Q: The target is the UPF0102 protein EDC28_101475 from Gammaproteobacteria.

Target sequence: MLFRLFPSKTAKGRHFEQDAERWLIKQGLSAVARNVRYRGGELDLVMRDGPLWVFVEVKYRQQQGFGGAHHAISQAQQQRLWQSARRYLAQQGLNEWDCQCRFDVMIYQGNQAPLWIKGAFDA

Starting binder: SSPKEELLDMIRNLSDEELQRNSEAAQRLVNSMSPEEFNEFIEEMKGLKISEIKKQIVLKLVRRYRARMAQ

A model of the two together, with the target as the first chain:
């Protein structure tokens, strides 16, 4: 009998981020970076869609049940993602006034295909 | 005066809090710009010294304009 251990929270998150990246490449996006960390924030995926910078937050829900209440990106998290995106673009030597960007969410629930929400906030 | 000039006046003359409270009016001004006027506005912003709070407010307006134009 083979026992499977669920990966740690970090390892499980890394699995879904890698899968989301491959899935989005199949949709025509180009991968740029993963897990870009800053003080106070992290960018899960950095992608390109032509001239557009697409910052993707990857979320996993095992089952919608009691206490699984993180359905939307809070205003505080939105602000942290925006600040992280600005830092990332500056590190690439880009002028923030010239960049086009969008914030997307990928949602994994159970064994279902991921749900891709384009422009999840600040549309 | 032009929408560009009106918005620049707001950015220069209002406090951070006042600009935030008037963000809907600011958005309407950006949205009324032609592509050429918008490009001029962007170049003006590159040279303007403003608080980080104002910069965040205006960058959000700009992002919304660009999203609308991409439709």
């Amino acid at each position: 009998m083979l026992f499977r251990l669920f990966p740690s929270k970090t390892a499980k998150g890394r699995h879904f981020e890698q899968d989301a990246e491959r899935w989005l490449i199949k949709q025509g996006l180009s991968a740029v970076a993963r897990n870009v960390r800053y003080r106070g924030g992290e960018l899960d995926l950095v992608m390109r869609d032509g001239p557009l910078w697409v910052f993707v937050e990857v979320k996993y829900r095992q089952q919608q049940g009691f206490g699984g209440a993180h359905h939307a990106i809070s205003q505080a998290q939105q602000q942290r993602l925006w600040q992280s995106a600005r830092r990332y673009l500056a590190q690439q030597g880009l002028n923030e006034w010239d960049c086009q960007c969008r914030f997307d969410v990928m949602i994994y629930q159970g064994n279902q295909a991921p749900l891709w929400i384009k422009g999840a906030f600040d549309a | 005066s032009s929408p560009k000039e009106e918005l620049l006046d707001m950015i220069r003359n209002l406090s951070d809090e006042e600009l935030q409270r008037n963000s809907e009016a600011a958005q309407r001004l950006v949205n009324s710009m032609s592509p050429e006027e918008f490009n001029e506005f962007i170049e003006e912003m590159k040279g303007l010294k403003i608080s980080e709070i104002k910069k965040q407010i205006v960058l959000k307006l700009v992002r919304r304009y660009r999203a609308r134009m991409a439709q």

A: All structures and binding effects here are computed rather than measured, so they may be mistaken.

Q: What does Ile42Arg + Arg64Ala do to the binder?

A: It scores level with the starting design, which stays the baseline. In helix 3, Arg42 rests against target Trp97 as isoleucine does and adds a salt bridge to target Asp98. In helix 4, Ala64 gives up a glancing contact with target Asp122. Binder Lys55 loses its contacts with target Glu96 and Trp97, so gains and losses may cancel.

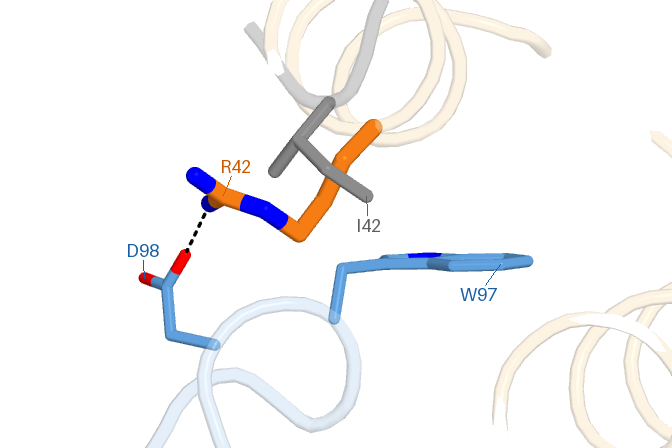
Ile42Arg beside target Trp97 and Asp98, with the old side chain gray, the new one orange and target residues blue. Each close-up shows one of several predicted models, with close polar atoms joined by dashes; the text goes by what most predictions agree on, which may be fewer bonds.

Q: How about Gln56Phe, in helix 4?

A: Predicted affinity rises, and this becomes the baseline. Glutamine hydrogen-bonds to target Gln79, whereas phenylalanine lies against target Gln78, Gln79 and Trp82. The broad ring probably covers this helical surface better. Binder Lys60 and Arg64 also gain hydrogen bonds to the target backbone, at Phe121 and Ala123 respectively.

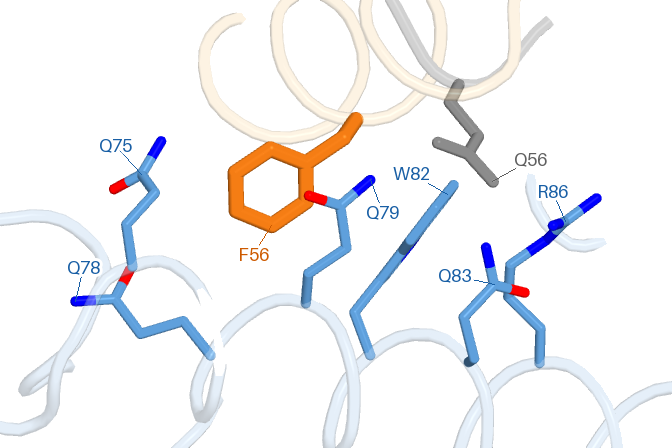
Gln56Phe with target Gln78, Gln79 and Trp82.

Q: And Leu59Gln, a turn along that helix?

A: It scores far below the baseline. Leucine nestles among target Trp82, Glu96 and Trp97, and with glutamine the binder has no reliable placement. Losing nonpolar packing may be costly in this version of the binder, but there are no new contacts to confirm that.

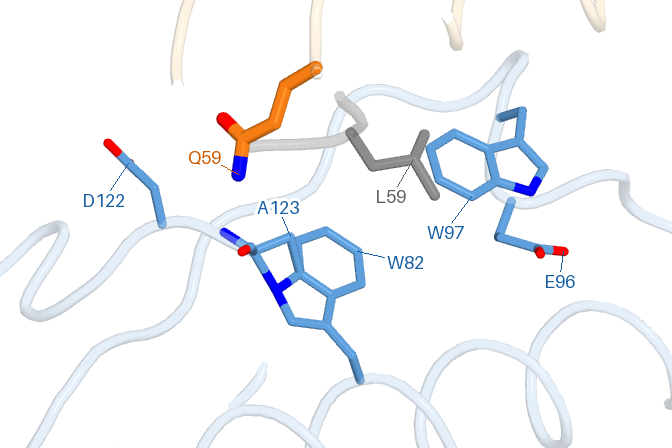
Leu59Gln among target Trp82, Glu96 and Trp97.

Q: What happens with Ala67Arg, near the end of helix 4?

A: Predicted affinity holds steady, and the swap is not kept. Alanine has no lasting contact, while arginine reaches target Asp122 and hydrogen-bonds to its backbone. That bond may only repay the cost of ordering a flexible side chain.

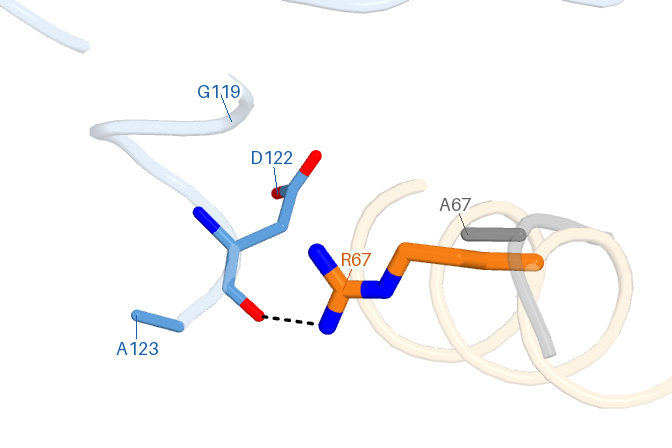
Ala67Arg near target Gly119, Asp122 and Ala123.

Q: How does Met45Val + Glu52Leu fare?

A: It underperforms heavily in silico. In the baseline, Met45 in helix 3 leans on target Trp97, while Glu52 in helix 4 hydrogen-bonds to target Gln83 and pairs with target Arg86. Valine is shorter than methionine, and leucine can make neither polar link. The candidate's position is uncertain, and either swap could be responsible.

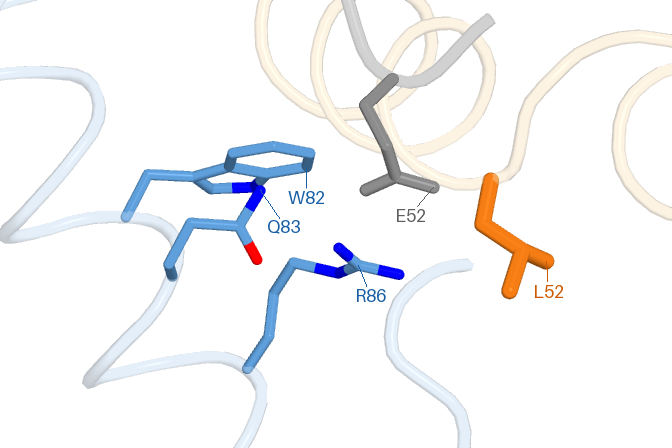
Glu52Leu laid onto the earlier design's pose, near target Trp82, Gln83 and Arg86.

Q: What about Leu59Ile?

A: The modelled interaction gets much weaker. Leucine's packing against target Trp82, Glu96 and Trp97 gives way to no dependable arrangement. Isoleucine is similarly hydrophobic but branches closer to the backbone, which suggests that shape matters here.

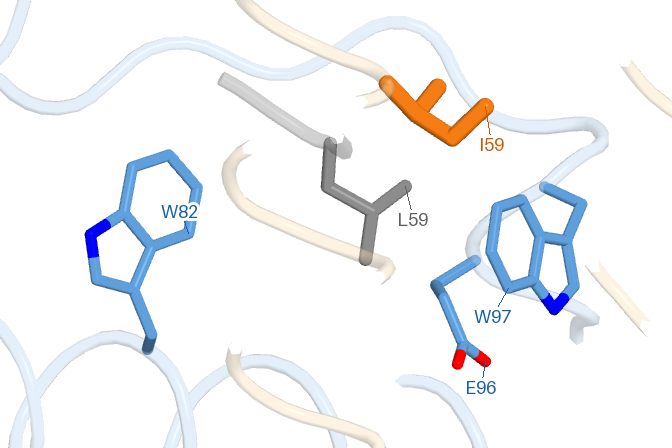
Leu59Ile with target Trp82, Glu96 and Trp97.

Q: What comes of Glu52Asp + Ala67Arg?

A: This candidate outperforms the baseline in silico, and both swaps carry forward. Asp52 keeps the hydrogen bond to target Gln83 and the salt bridge to target Arg86, and adds contact with target Trp82. Arg67 again bonds to the backbone of target Asp122, while binder Lys55 loses its salt bridge to target Glu96. Since Ala67Arg alone makes little difference, the shorter acid probably supplies the gain, by itself or together with the arginine.

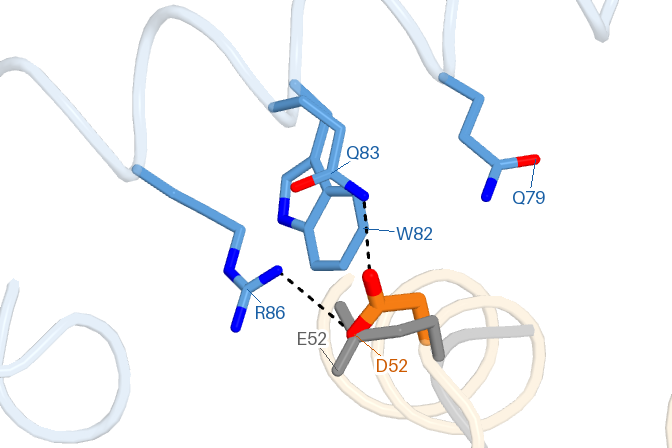
Glu52Asp beside target Trp82, Gln83 and Arg86.

Q: And Met45Val + Leu59Ile?

A: Predicted affinity falls sharply. Both original side chains sit against target Trp97, and with both replaced the binder cannot be placed with confidence. This echoes Leu59Ile alone, so the valine's share is unclear.

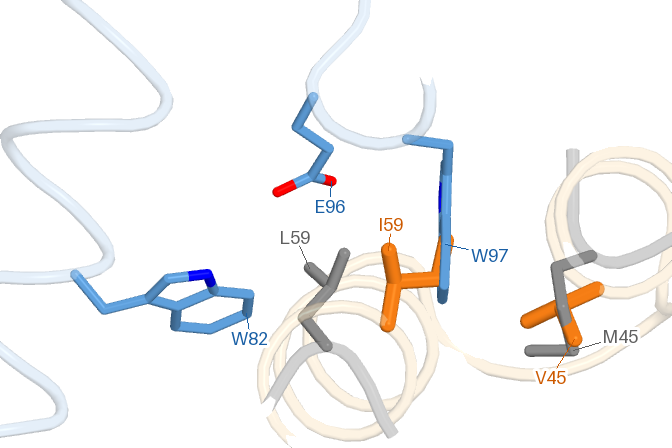
Met45Val + Leu59Ile overlaid on the earlier design's pose, with target Trp82, Glu96 and Trp97.

Q: How does Ile42Leu + Lys60Arg compare?

A: It scores below the baseline. Leu42 only grazes target Trp97, where isoleucine makes firm contact. In helix 4, Lys60 hydrogen-bonds to target Gln78 and the backbone of target Phe121, but arginine merely brushes them. Both swaps preserve chemical class yet loosen contacts, so neither can be singled out.

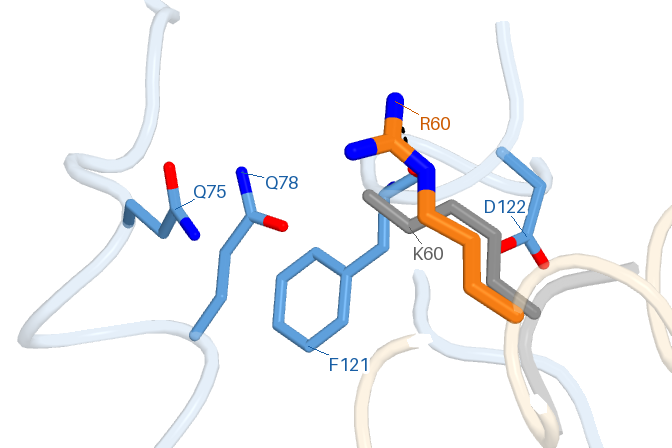
Lys60Arg near target Gln78, Phe121 and Asp122.

Q: What does Asp52Trp do?

A: It makes the modelled interaction far weaker. Tryptophan lies against target Gln79 and Trp82 but forfeits aspartate's links to target Gln83 and Arg86. Extra bulk apparently cannot replace an acid facing that arginine.

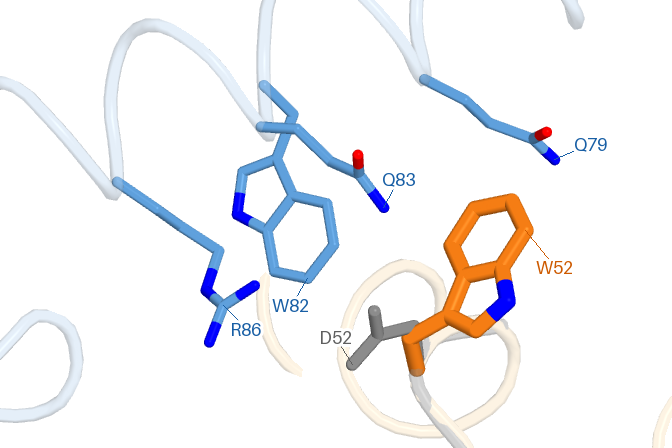
Asp52Trp with target Gln79, Trp82, Gln83 and Arg86.

Q: What about Gln20Val + Leu59Val?

A: The pair scores far below the baseline, with no trustworthy binding geometry. Gln20, in helix 2, has no regular target contact, so suspicion falls on Val59. Short and branched near the backbone, it may fit poorly against target Trp82 and Trp97, although an effect of Val20 on the fold is possible.

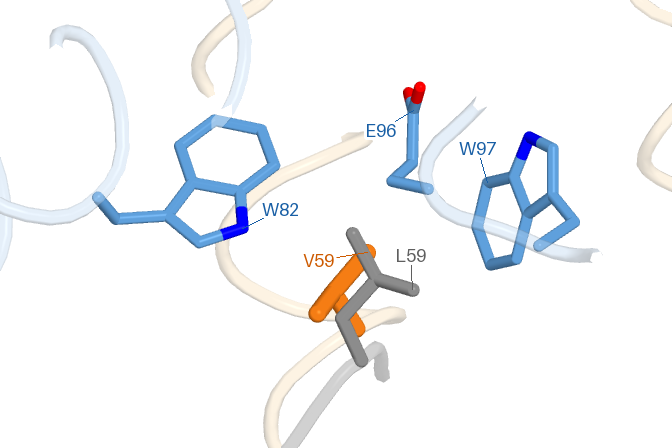
Leu59Val beside target Trp82, Glu96 and Trp97.

Q: And Met45Val + Phe56Gln?

A: Predicted affinity falls a long way. The swaps remove both the methionine against target Trp97 and the ring against target Gln78, Gln79 and Trp82. No convincing complex emerges, perhaps because packing suffers at both tryptophans together.

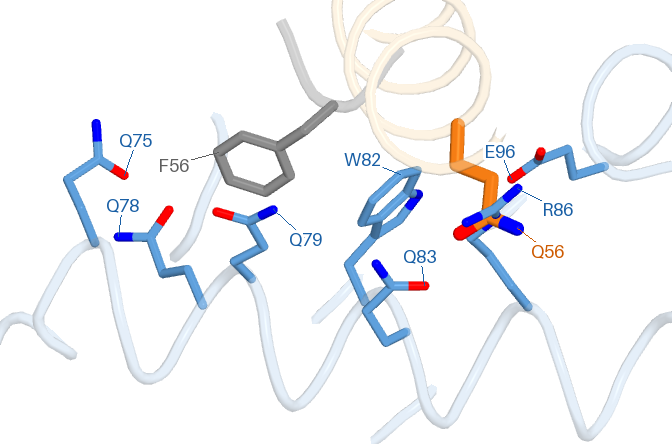
Phe56Gln placed on the earlier design's pose, near target Gln78, Gln79 and Trp82.

Q: What happens with Phe56Gln + Arg67Ala?

A: The candidate underperforms in silico. Gln56 only skims the target, Ala67 loses the backbone bond to target Asp122, and binder Asp52, Lys55 and Leu59 all lose their packing against target Trp82. The earlier single swaps point to the missing ring as the main cause. The drop is milder than with Met45Val + Phe56Gln, hinting that binder Met45 matters too.

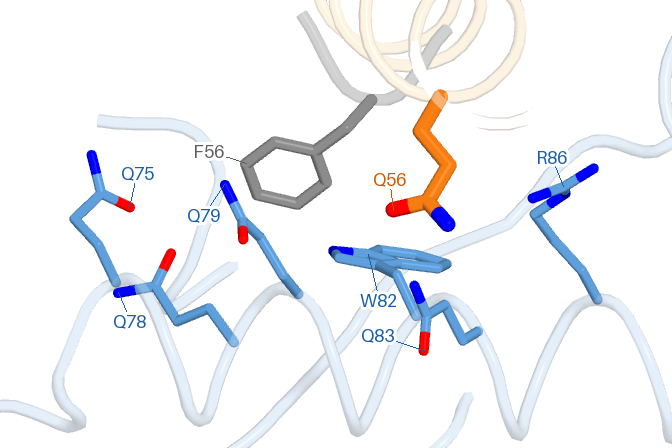
Phe56Gln with target Gln79, Trp82, Gln83 and Arg86.

Q: How does Ile53Thr + Lys60Ile, both in helix 4, turn out?

A: The modelled interaction gets much weaker. Thr53 turns a faint contact with target Gln79 into a hydrogen bond, but Ile60 cannot make lysine's bonds to target Gln78 and Phe121. Binder Asp52 also loses hold of target Trp82 and Gln83. Together with the candidate carrying Lys60Arg, this suggests that lysine's reach and amino group are useful, though neither candidate isolates it.

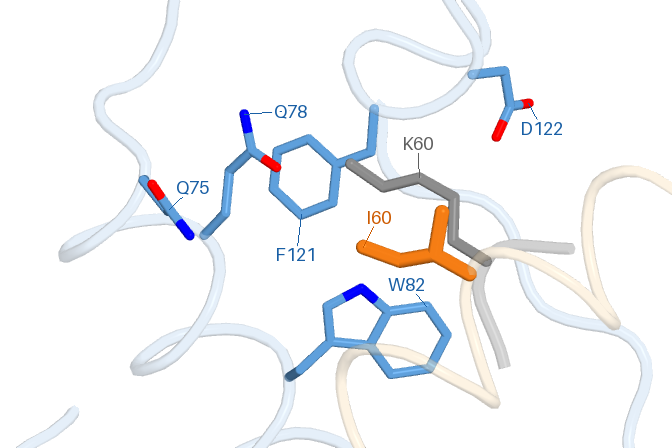
Lys60Ile near target Gln78, Trp82 and Phe121.

Q: What about Ile53Gln + Arg67His?

A: Predicted affinity is essentially unchanged, and the baseline stands. Gln53 gains a hydrogen bond to target Gln79, while His67 loses the one to the backbone of target Asp122. These may offset each other, or both may matter little.

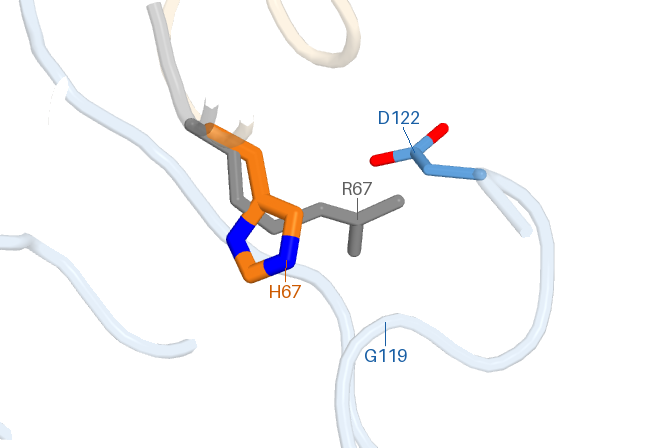
Arg67His near target Gly119 and Asp122.

Q: And Ile53Glu + Leu59Gln?

A: The modelled interaction gets stronger, and both swaps join the baseline. Glu53 hydrogen-bonds to target Gln79, which isoleucine hardly reaches. Gln59 keeps leucine's packing against target Trp82 and Trp97 while hydrogen-bonding to target Glu96, so its amide seems to suit this partly polar site. Yet Leu59Gln alone scores far below the earlier baseline. Binder Glu53, Asp52 or Arg67 may account for the reversal, but the contacts do not show how.

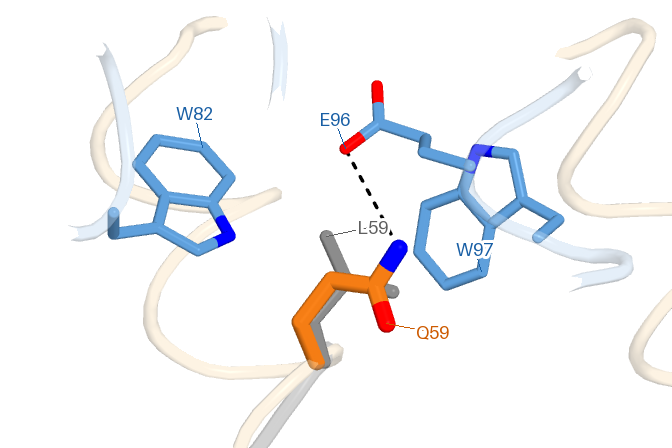
Leu59Gln beside target Trp82, Glu96 and Trp97.

Q: What does Gln59Tyr do?

A: Predicted affinity falls steeply. Tyrosine retains contact with target Trp82 but trades target Glu96 and Trp97 for Cys101 and Phe103, bonding to the Cys101 backbone. Binder Arg63 loses its packing against those same residues, and binder Lys60 loses its bond to target Phe121. The large ring probably displaces useful neighbours.

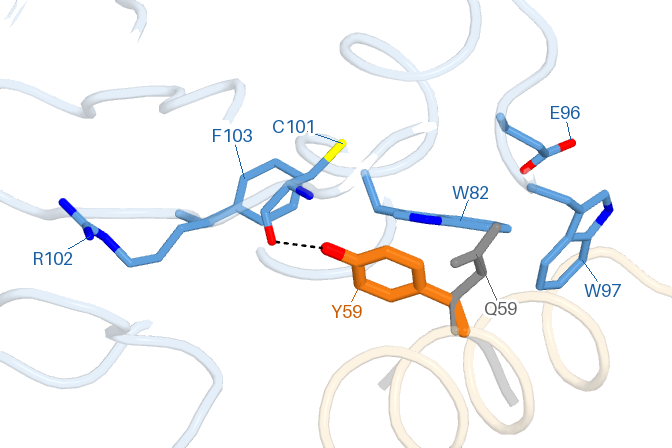
Gln59Tyr with target Trp82, Trp97, Cys101 and Phe103.

Q: Which design is best overall?

A: The one carrying Glu52Asp + Ile53Glu + Gln56Phe + Leu59Gln + Ala67Arg. It scores far above the starting design, and its interface is predicted with confidence.

Its sequence: SSPKEELLDMIRNLSDEELQRNSEAAQRLVNSMSPEEFNEFIEEMKGLKISDEKKFIVQKLVRRYRRRMAQ

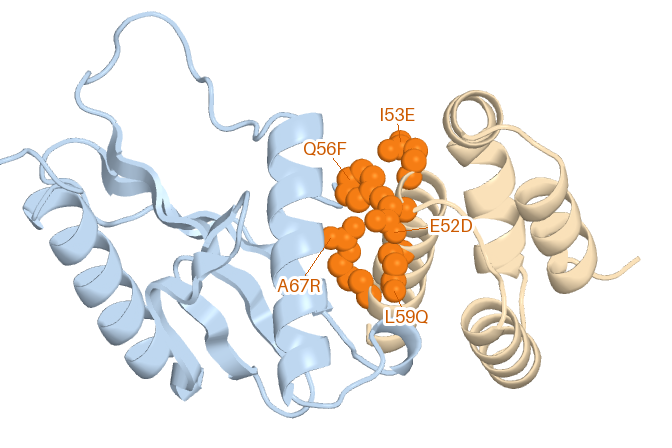
The whole final complex, with the target pale blue, the binder pale orange and side chains that differ from the start as orange spheres.

Q: What does this target want from a binder?

A: The predictions favor close packing around target Trp82 and Trp97. Binder Ile42, Met45, Lys46 and Val58 gather around Trp97, an aromatic ring at binder position 56 covers Trp82, and binder Lys55 and Gln59 touch both. Position 59 is demanding: leucine serves, and glutamine is favored only in the later design, alongside Glu53.

Around that core, they favor a short acid at binder position 52 facing target Gln83 and Arg86, and lysine at 60 reaching the backbone of target Phe121. Binder Lys46 and Arg63 pair with target Asp98 and Asp122 respectively, and binder Arg66 bonds to the target backbone, though no swap tests them. Position 67 appears tolerant.

They disfavor isoleucine, valine or tyrosine at 59, hydrophobic replacements at 52, and candidates that give up Met45, Phe56 or Lys60, although much of that evidence comes from paired swaps. An added contact does not ensure higher predicted affinity, and the same swap can fare differently once its neighbours change.